# Side-chain choices in a minibinder for an effector-binding domain

The target is an effector-binding domain-containing protein from Alphaproteobacteria.

Target sequence (possibly one domain of the protein): MTEYKMVTVEPAAYLYEERTCSMDPKCISEAMGSAFQSVASFIADKEITSAGNPLAVYVTFDPDKMPFRAGFVVSEEDARKAKGDVKCDVLPDGDVLNFVHRGPYAMLRDSYVAMMKHLEVKGMSVGMPSWEIYLNDPSTVASEADLETDVYVTVA

Starting binder sequence: GPNPSDNPAYVREWRRLAKKIRRLLRKAERGELTDEDLEELVELLKQLYRLLKKYGFQDREAVDLFKEAFIRALRVYARDIMLENARHAWGN

Modelled complex:
Amino acid sequence: MTEYKMVTVEPAAYLYEERTCSMDPKCISEAMGSAFQSVASFIADKEITSAGNPLAVYVTFDPDKMPFRAGFVVSEEDARKAKGDVKCDVLPDGDVLNFVHRGPYAMLRDSYVAMMKHLEVKGMSVGMPSWEIYLNDPSTVASEADLETDVYVTVA
Amino acid sequence: GPNPSDNPAYVREWRRLAKKIRRLLRKAERGELTDEDLEELVELLKQLYRLLKKYGFQDREAVDLFKEAFIRALRVYARDIMLENARHAWGN
């Protein structure tokens, strides 16, 4: 049973590249993969050892011009090494809705729909920013059922 | 702004978009959404967004449908695409 809960999060620094697509799955897939690869190469080139889990950050509901960020959680010290297209920012602190999706990424949509229904019962709605932290490497799990995605959503 | 549910032009366009979007969302729930259906859903989402923006995002029901459709469209066909993106993210 997925637990949807309001949590208080602390600031966490990250390195990222931003891409912008209209809402088009092919554009989003190619651009997100390219951004992850670029930031991972930057991290290796700078010998950044504090890099943790990968994350994706969504900032608007605008389907015509949808910026998104792909990157990695890092220490504050390593975040200051941002250069060129690789930027740094801090995840917002404060009260957000959190759940952990356990299972295939294809089923994330069902968890988000259930989350939106949970919020509706409480008279709330989903907002932005929202972000996903990918807790385990798909190449290391025995099954997609073992994948874990830590989801954070601003609420209104 | 004035309540959009009192504006006949808004209501007609909202009902047109909602009917089409809900039909496509039901197809998505059954796993029957084609690539052409996804393209239609995305176009309808853009039209609904522009309608909502014109009326200040005041219609809660329409905003909720838009957000649901947005999240579902973003995640359709996610399995193979997300696995590929995760491989890049983890550096292989």

Every structure and binding outcome described here comes from computation, not from experiment.

## The third helix and its neighbour

Design 1. The binder's Trp90, at the end of its third helix, rests against target Pro54, Asn136, Asp137 and Pro138. What does Trp90→Glu do to the starting design?

Result: Predicted affinity decreases, and the start remains the running best. Glu90 loses all of that packing and lies near the target's Asp137. Trading a broad aromatic ring for a negative charge beside another negative charge probably explains the drop.

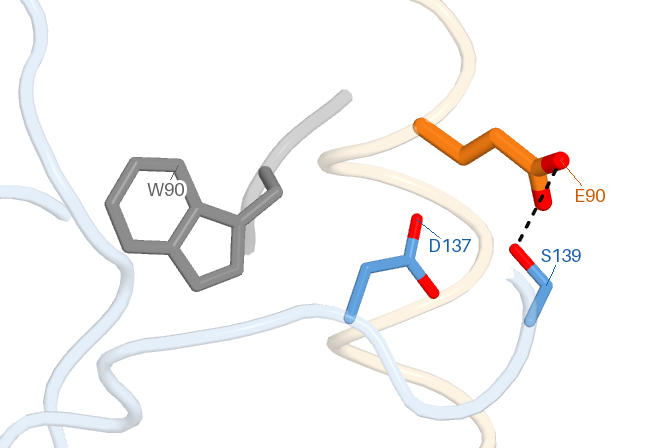
Trp90→Glu near target Asp137 and Ser139, with the old binder laid onto the new pose, the old side chain gray, the new one orange and target residues blue. Throughout, dashed lines are the polar contacts of just the one model drawn; the description keeps to bonds found in a majority of the models.

Design 2. Earlier in the same helix, Phe70 sits among target Met23, Phe61, Pro63 and Met66. How does Phe70→Ile compare?

Result: It is a poorer predicted binder and is set aside. Ile70 keeps the other partners but no longer reaches target Met66. Both side chains are hydrophobic, so this patch seems to prefer the reach and flat face of a ring.

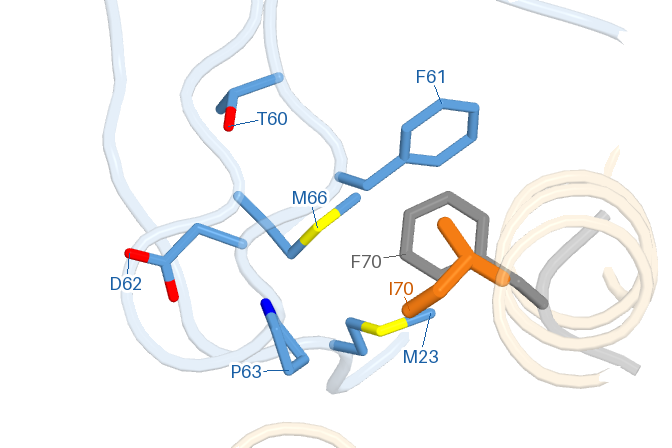
Phe70→Ile with target Met23, Phe61, Pro63 and Met66.

Design 3. Ala78, midway along the third helix, only grazes target Tyr105 and Ala106. What follows from Ala78→Leu?

Result: The modelled interaction gets stronger, and this becomes the running best. Leu78 lightly brushes target Ile28 and Tyr58, while binder Ile71 gains contact with target Phe61, and binder Arg75 with target Leu108. The larger nonpolar side chain may fill spare room and help seat the helix.

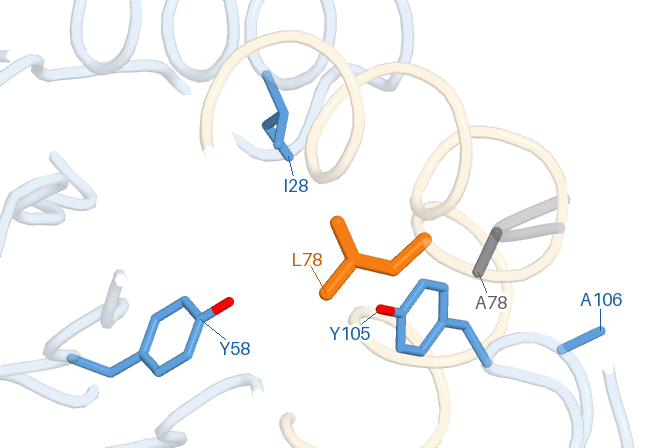
Ala78→Leu with target Ile28, Tyr58, Tyr105 and Ala106.

Design 4. In the binder's second helix, Arg50 forms a salt bridge with target Asp64. In the third, Lys67 touches target Phe61 and hydrogen-bonds to Ser125 and the Val126 backbone, while binder Ala89 meets target Phe36 and Pro54. How does Arg50→His/Lys67→His/Ala89→Ile fare?

Result: It ranks lower than design 3. His50 holds target Asp64 by a hydrogen bond instead, His67 loses the bond to target Ser125, and Ile89 adds target Phe72. Weaker polar links may outweigh the extra packing, though no single change can be blamed.

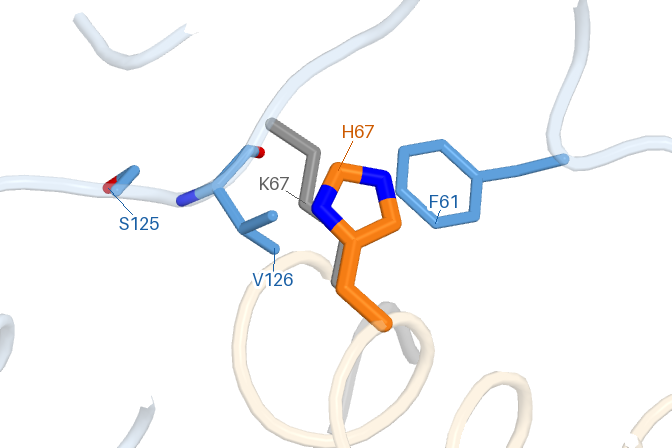
Lys67→His with target Phe61, Ser125 and Val126.

Design 5. Binder Arg50 pairs with target Asp64, Arg72 leans on target Val113, and Leu74 contacts target Tyr58 and Met66. What is the effect of Arg50→Lys/Arg72→Met/Leu74→Val?

Result: Computed binding goes down, so none of these is kept. Lys50 finds no lasting partner despite its charge, Met72 touches target Arg109 and Val113, and the shorter Val74 loses target Tyr58. Both the missing salt bridge and the reduced reach could contribute.

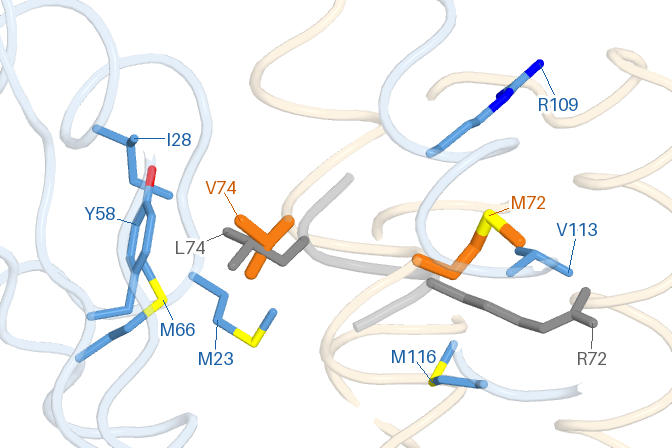
Leu74→Val and Arg72→Met with target Tyr58, Met66, Arg109 and Val113.

Design 6. Lys46, on the binder's second helix, touches target Pro63, hydrogen-bonds to Ser22 and forms a salt bridge with Asp64. Binder Glu68 lies against target Met116, and binder Trp90 against target Pro54 and the stretch from Leu135 to Pro138. What happens with Lys46→Asn/Glu68→Asp/Trp90→Lys?

Result: This is a far poorer predicted binder, and design 3 stays the running best. The binder cannot be placed reliably on the target, so there are no new contacts to interpret. Design 1 makes the loss of Trp90 a plausible contributor.

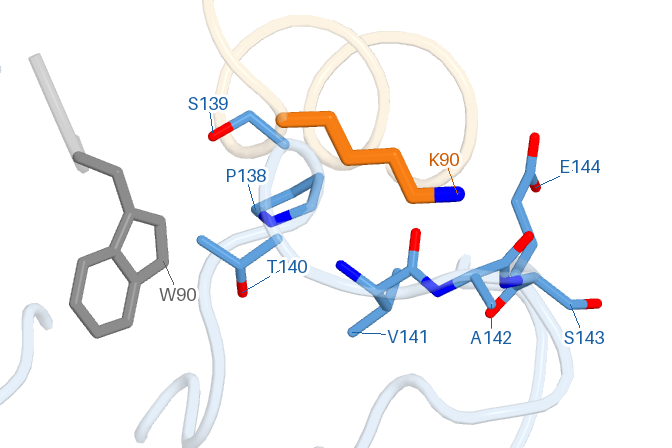
Trp90→Lys, with the variant laid onto the earlier design's pose, beside target residues Pro138 through Glu144.

## Around the target's Tyr105 to Lys117 stretch

Design 7. Binder Arg75 lies along target Leu108, Arg109 and Tyr112 and forms a salt bridge with Glu132. Where does Arg75→Leu rank?

Result: It ranks far lower and is dropped. Leu75 still touches target Arg109 and Tyr112 but loses Leu108 and the salt bridge, and binder Leu83 and Ala86 lose contact with target Pro138. A bulky branched side chain with no charge pairing to offer may fit badly here and disturb the helix further along.

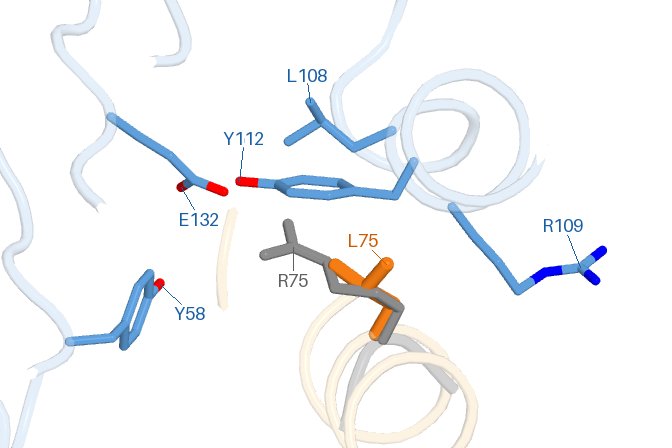
Arg75→Leu with target Leu108, Arg109, Tyr112 and Glu132.

Design 8. One helical turn further on, binder Arg79 touches target Ala106 and lies close to target Arg109. What does Arg79→Ser do?

Result: Predicted affinity increases greatly, and the running best now carries Leu78 and Ser79. Serine keeps the contact with target Ala106 without placing a positive charge beside Arg109. Binder Leu78 also settles against target Tyr58, and binder Met82 against target Met32. Less repulsion and a small polar side chain probably both help.

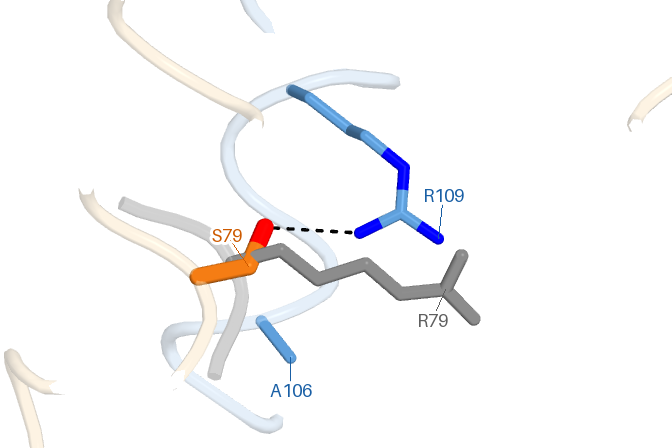
Arg79→Ser with target Ala106 and Arg109.

Design 9. Leu83, in the later part of the third helix, nestles against target Tyr105 and Pro138. How does Leu83→Ser affect the interface?

Result: The modelled interaction gets weaker, so leucine stays. Ser83 only skims target Tyr105 and loses Pro138. These two rings appear to suit a nonpolar partner large enough to reach both.

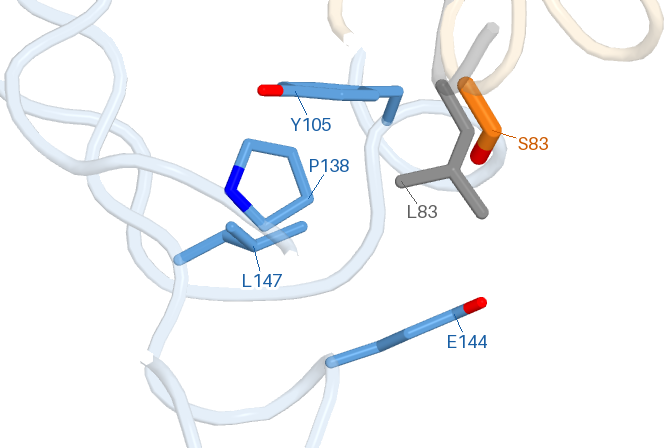
Leu83→Ser with target Tyr105, Pro138, Glu144 and Leu147.

Design 10. Binder Arg72 contacts target Val113 and sits near the like charge of target Lys117. What comes of Arg72→Ile?

Result: Computed binding goes down relative to design 8. Ile72 keeps target Val113 and removes the close positive pair, so its own contacts do not explain the result. Small shifts elsewhere may matter, since binder Tyr77, Leu78 and Met82 lose target Ile28, Tyr58 and Met32, respectively.

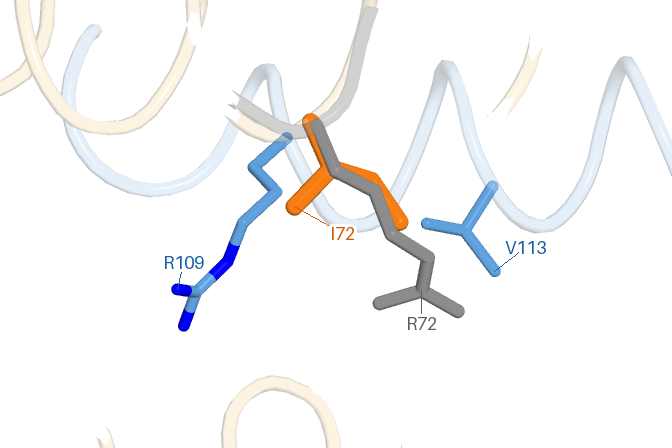
Arg72→Ile with target Arg109 and Val113.

Design 11. In the running best, Arg72 meets target Val113, Arg75 pairs with target Glu132, and Leu83 spans target Tyr105 and Pro138. How does Arg72→Pro/Arg75→Glu/Leu83→Tyr compare?

Result: Predicted affinity decreases sharply, and the changes are discarded. Pro72 touches target Val113 and Met116, Glu75 brings a negative charge near target Glu132, and Tyr83 keeps only target Pro138. Charge repulsion and proline's tendency to disrupt helices are both plausible causes, but their shares cannot be separated.

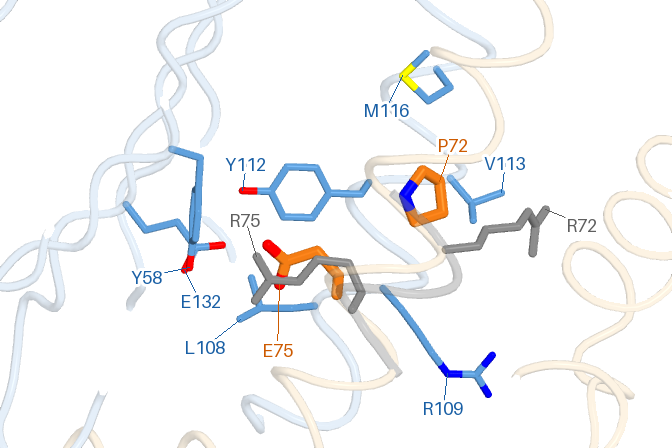
Arg75→Glu and Arg72→Pro with target Arg109, Tyr112, Val113, Met116 and Glu132.

## The Met23 patch and the length of the third helix

Design 12. Binder Val42, on the second helix, and Leu74 both touch target Met23 in the running best. Binder Trp90 covers target Asn53, Pro54 and Asn136 to Pro138. What happens with Val42→Ser/Leu74→Phe/Trp90→Lys?

Result: It ranks far below design 8, and the binder shifts on the target. Ser42 still meets target Met23, Phe74 adds target Ile28 and Met66, and Lys90 moves to target Ala40, Ile43, Ala51 and Phe72, bonding to the Gly52 backbone. The shift would fit an anchoring role for Trp90, although the other changes may share responsibility.

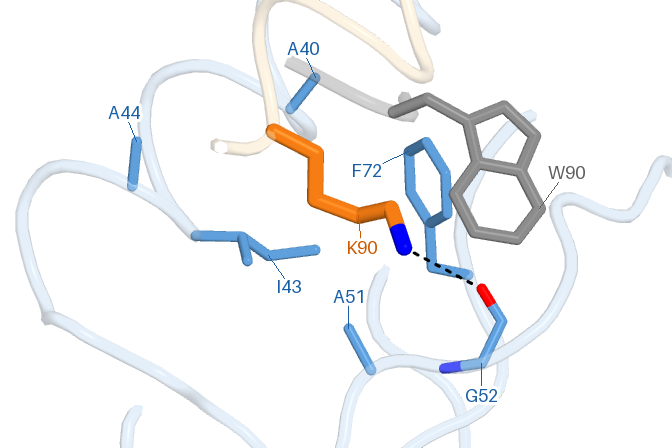
Trp90→Lys with target Ala40, Ile43, Ala51, Gly52 and Phe72, the old binder laid onto the new pose.

Design 13. Binder Ile71 sits among target Phe61, Tyr112, Met116 and Val126. Binder Tyr77 lies on target Met23, Pro25 and Ile28, and binder Leu83 on target Tyr105 and Pro138. What does Ile71→Met/Tyr77→Ile/Leu83→Ser do?

Result: Computed binding is about unchanged, and design 8 remains the running best. Met71 keeps the same partners, Ile77 loses target Ile28, and Ser83 just grazes target Tyr105. Since Leu83→Ser alone ranks lower, the other changes may together offset its cost.

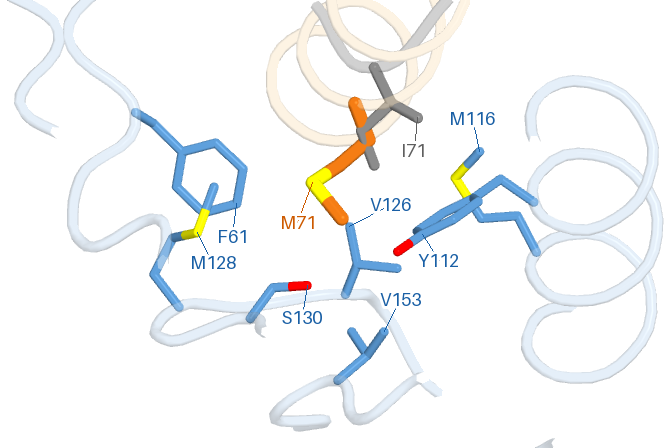
Ile71→Met with target Phe61, Tyr112, Met116 and Val126.

Design 14. Binder Ser79 rests against target Ala106. How does Ser79→Val fare?

Result: The modelled interaction gets much weaker, so serine is retained. Val79 still touches target Ala106, while binder Met82 loses target Met32 and binder His88 loses target Phe36. The contacts do not fully explain so large a drop, but valine's branched, nonpolar shape may be awkward near target Arg109.

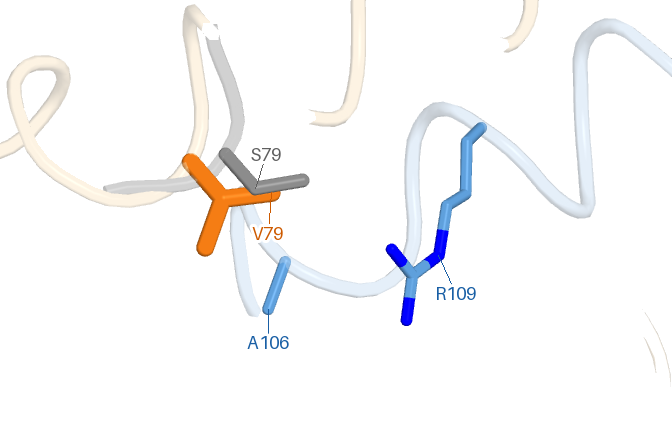
Ser79→Val with target Ala106 and Arg109.

Design 15. Binder Arg72 touches target Val113 near Lys117. Binder Arg75 engages target Leu108, Arg109, Tyr112 and Glu132, and binder Tyr77 covers target Met23, Pro25 and Ile28. What is the effect of Arg72→Ile/Arg75→Ala/Tyr77→Ile?

Result: This is a better predicted binder, and all three changes enter the running best. Ile72 spreads over target Tyr112, Val113 and Met116, Ala75 touches only target Tyr112, and Ile77 keeps the tyrosine's partners. Glu29, on the binder's first helix, now reaches target Val113 and Lys117.

The salt bridge to target Glu132 is therefore dispensable in this setting. Because Arg72→Ile alone ranks lower, its value seems to depend on its neighbours. Perhaps a small residue at position 75 lets the helix settle in a way that leucine or glutamate would not, though no design isolates that change.

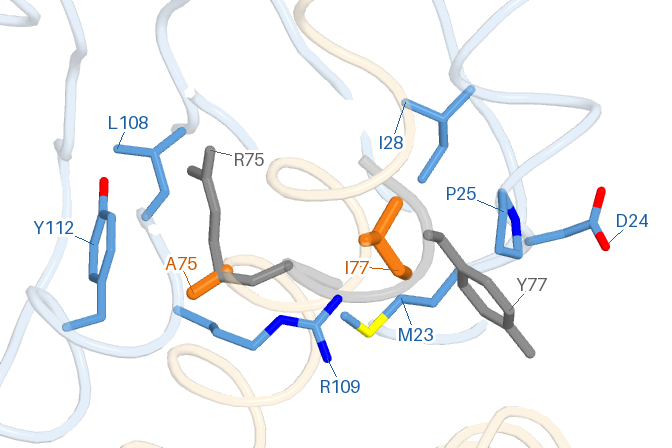
Tyr77→Ile and Arg75→Ala with target Met23, Pro25, Ile28, Leu108, Arg109 and Tyr112.

Design 16. Binder Ile71 now contacts target Phe61, Tyr112 and Val126. Further along, Leu83 meets target Tyr105 and Pro138, and Ala89 meets target Phe36 and Pro54. Where does Ile71→Thr/Leu83→Arg/Ala89→Gly rank?

Result: It ranks lower than design 15. Thr71 touches target Tyr112 and Met116 but leaves Phe61 and Val126, Arg83 turns to target Ala106, and Gly89 has no stable partner. Binder Asn85 also loses its hydrogen bonds to target Ser29. Thinner nonpolar packing along the helix is a likely combined cause.

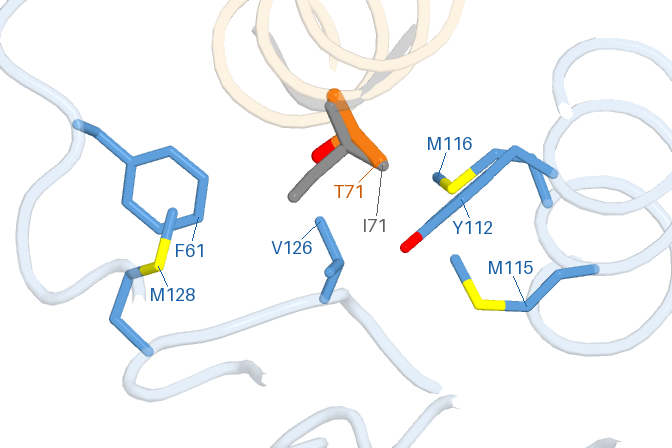
Ile71→Thr with target Phe61, Tyr112, Met116 and Val126.

Design 17. Binder Lys67 lies against target Phe61 and Val126, Leu74 against target Tyr58 and Met66, and Ile77 against target Met23, Pro25 and Ile28. What follows from Lys67→Met/Leu74→Phe/Ile77→Lys?

Result: Computed binding goes down steeply, and the running best is unchanged. Met67 keeps the same neighbours and Phe74 adds target Met23, while Lys77 bonds to the target's Met23 backbone but loses Ile28. A charge on this nonpolar patch, crowding at position 74, or both could be responsible.

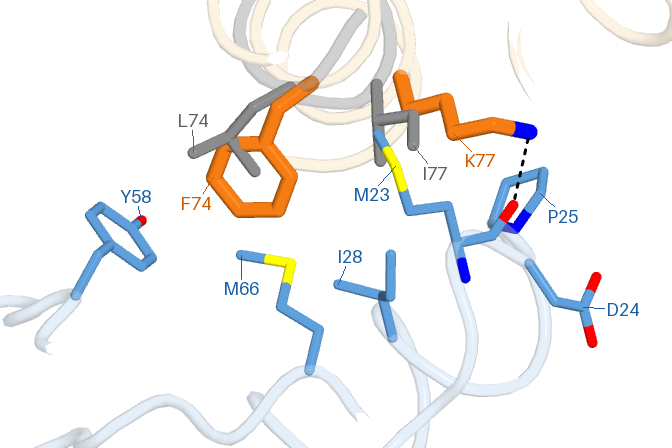
Leu74→Phe and Ile77→Lys with target Met23, Pro25, Ile28, Tyr58 and Met66.

## The whole interface

Design 15 is the best overall and a far better predicted binder than the start. It carries Arg72→Ile/Arg75→Ala/Tyr77→Ile/Ala78→Leu/Arg79→Ser, and its interface is predicted with confidence.

Its sequence: GPNPSDNPAYVREWRRLAKKIRRLLRKAERGELTDEDLEELVELLKQLYRLLKKYGFQDREAVDLFKEAFIIALAVILSDIMLENARHAWGN

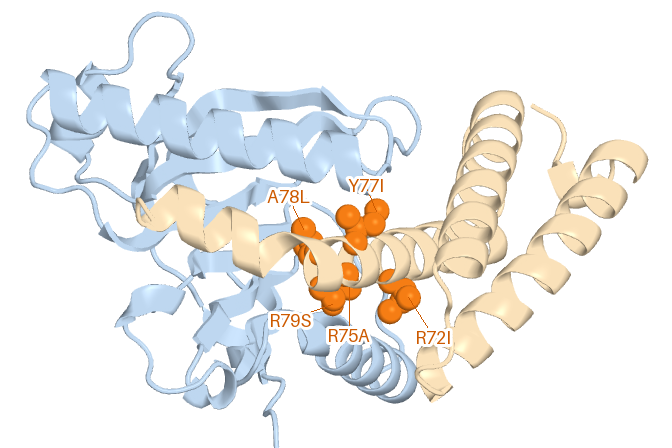
The whole final complex, with the target pale blue, the binder pale orange and the side chains that differ from the start as orange spheres.

## What this target wants from a binder

The predictions favor a long, mostly nonpolar face on the binder's third helix. Single changes support an aromatic Phe70 for the target's Met23, Phe61 and Met66 patch, Leu78 near target Tyr58, Leu83 across target Tyr105 and Pro138, and Trp90 against target Pro54 and Asn136 to Pro138. Grouped changes suggest, less firmly, aliphatic side chains at binder positions 71, 74 and 77.

Facing the target's Arg109 and Tyr112, the predictions favor small residues. Serine at binder position 79 ranks far above both arginine and valine. In the best model it hydrogen-bonds to the backbone of target Arg109, whose charge is met by binder Asp80. Binder Ala75 and Ile72 are supported only as a set with Ile77.

The predictions disfavor a charged residue in place of binder Trp90, leucine at position 75, and side chains that retreat from the nonpolar patches. They also argue against placing like charges beside target Arg109, Asp137 and probably Glu132.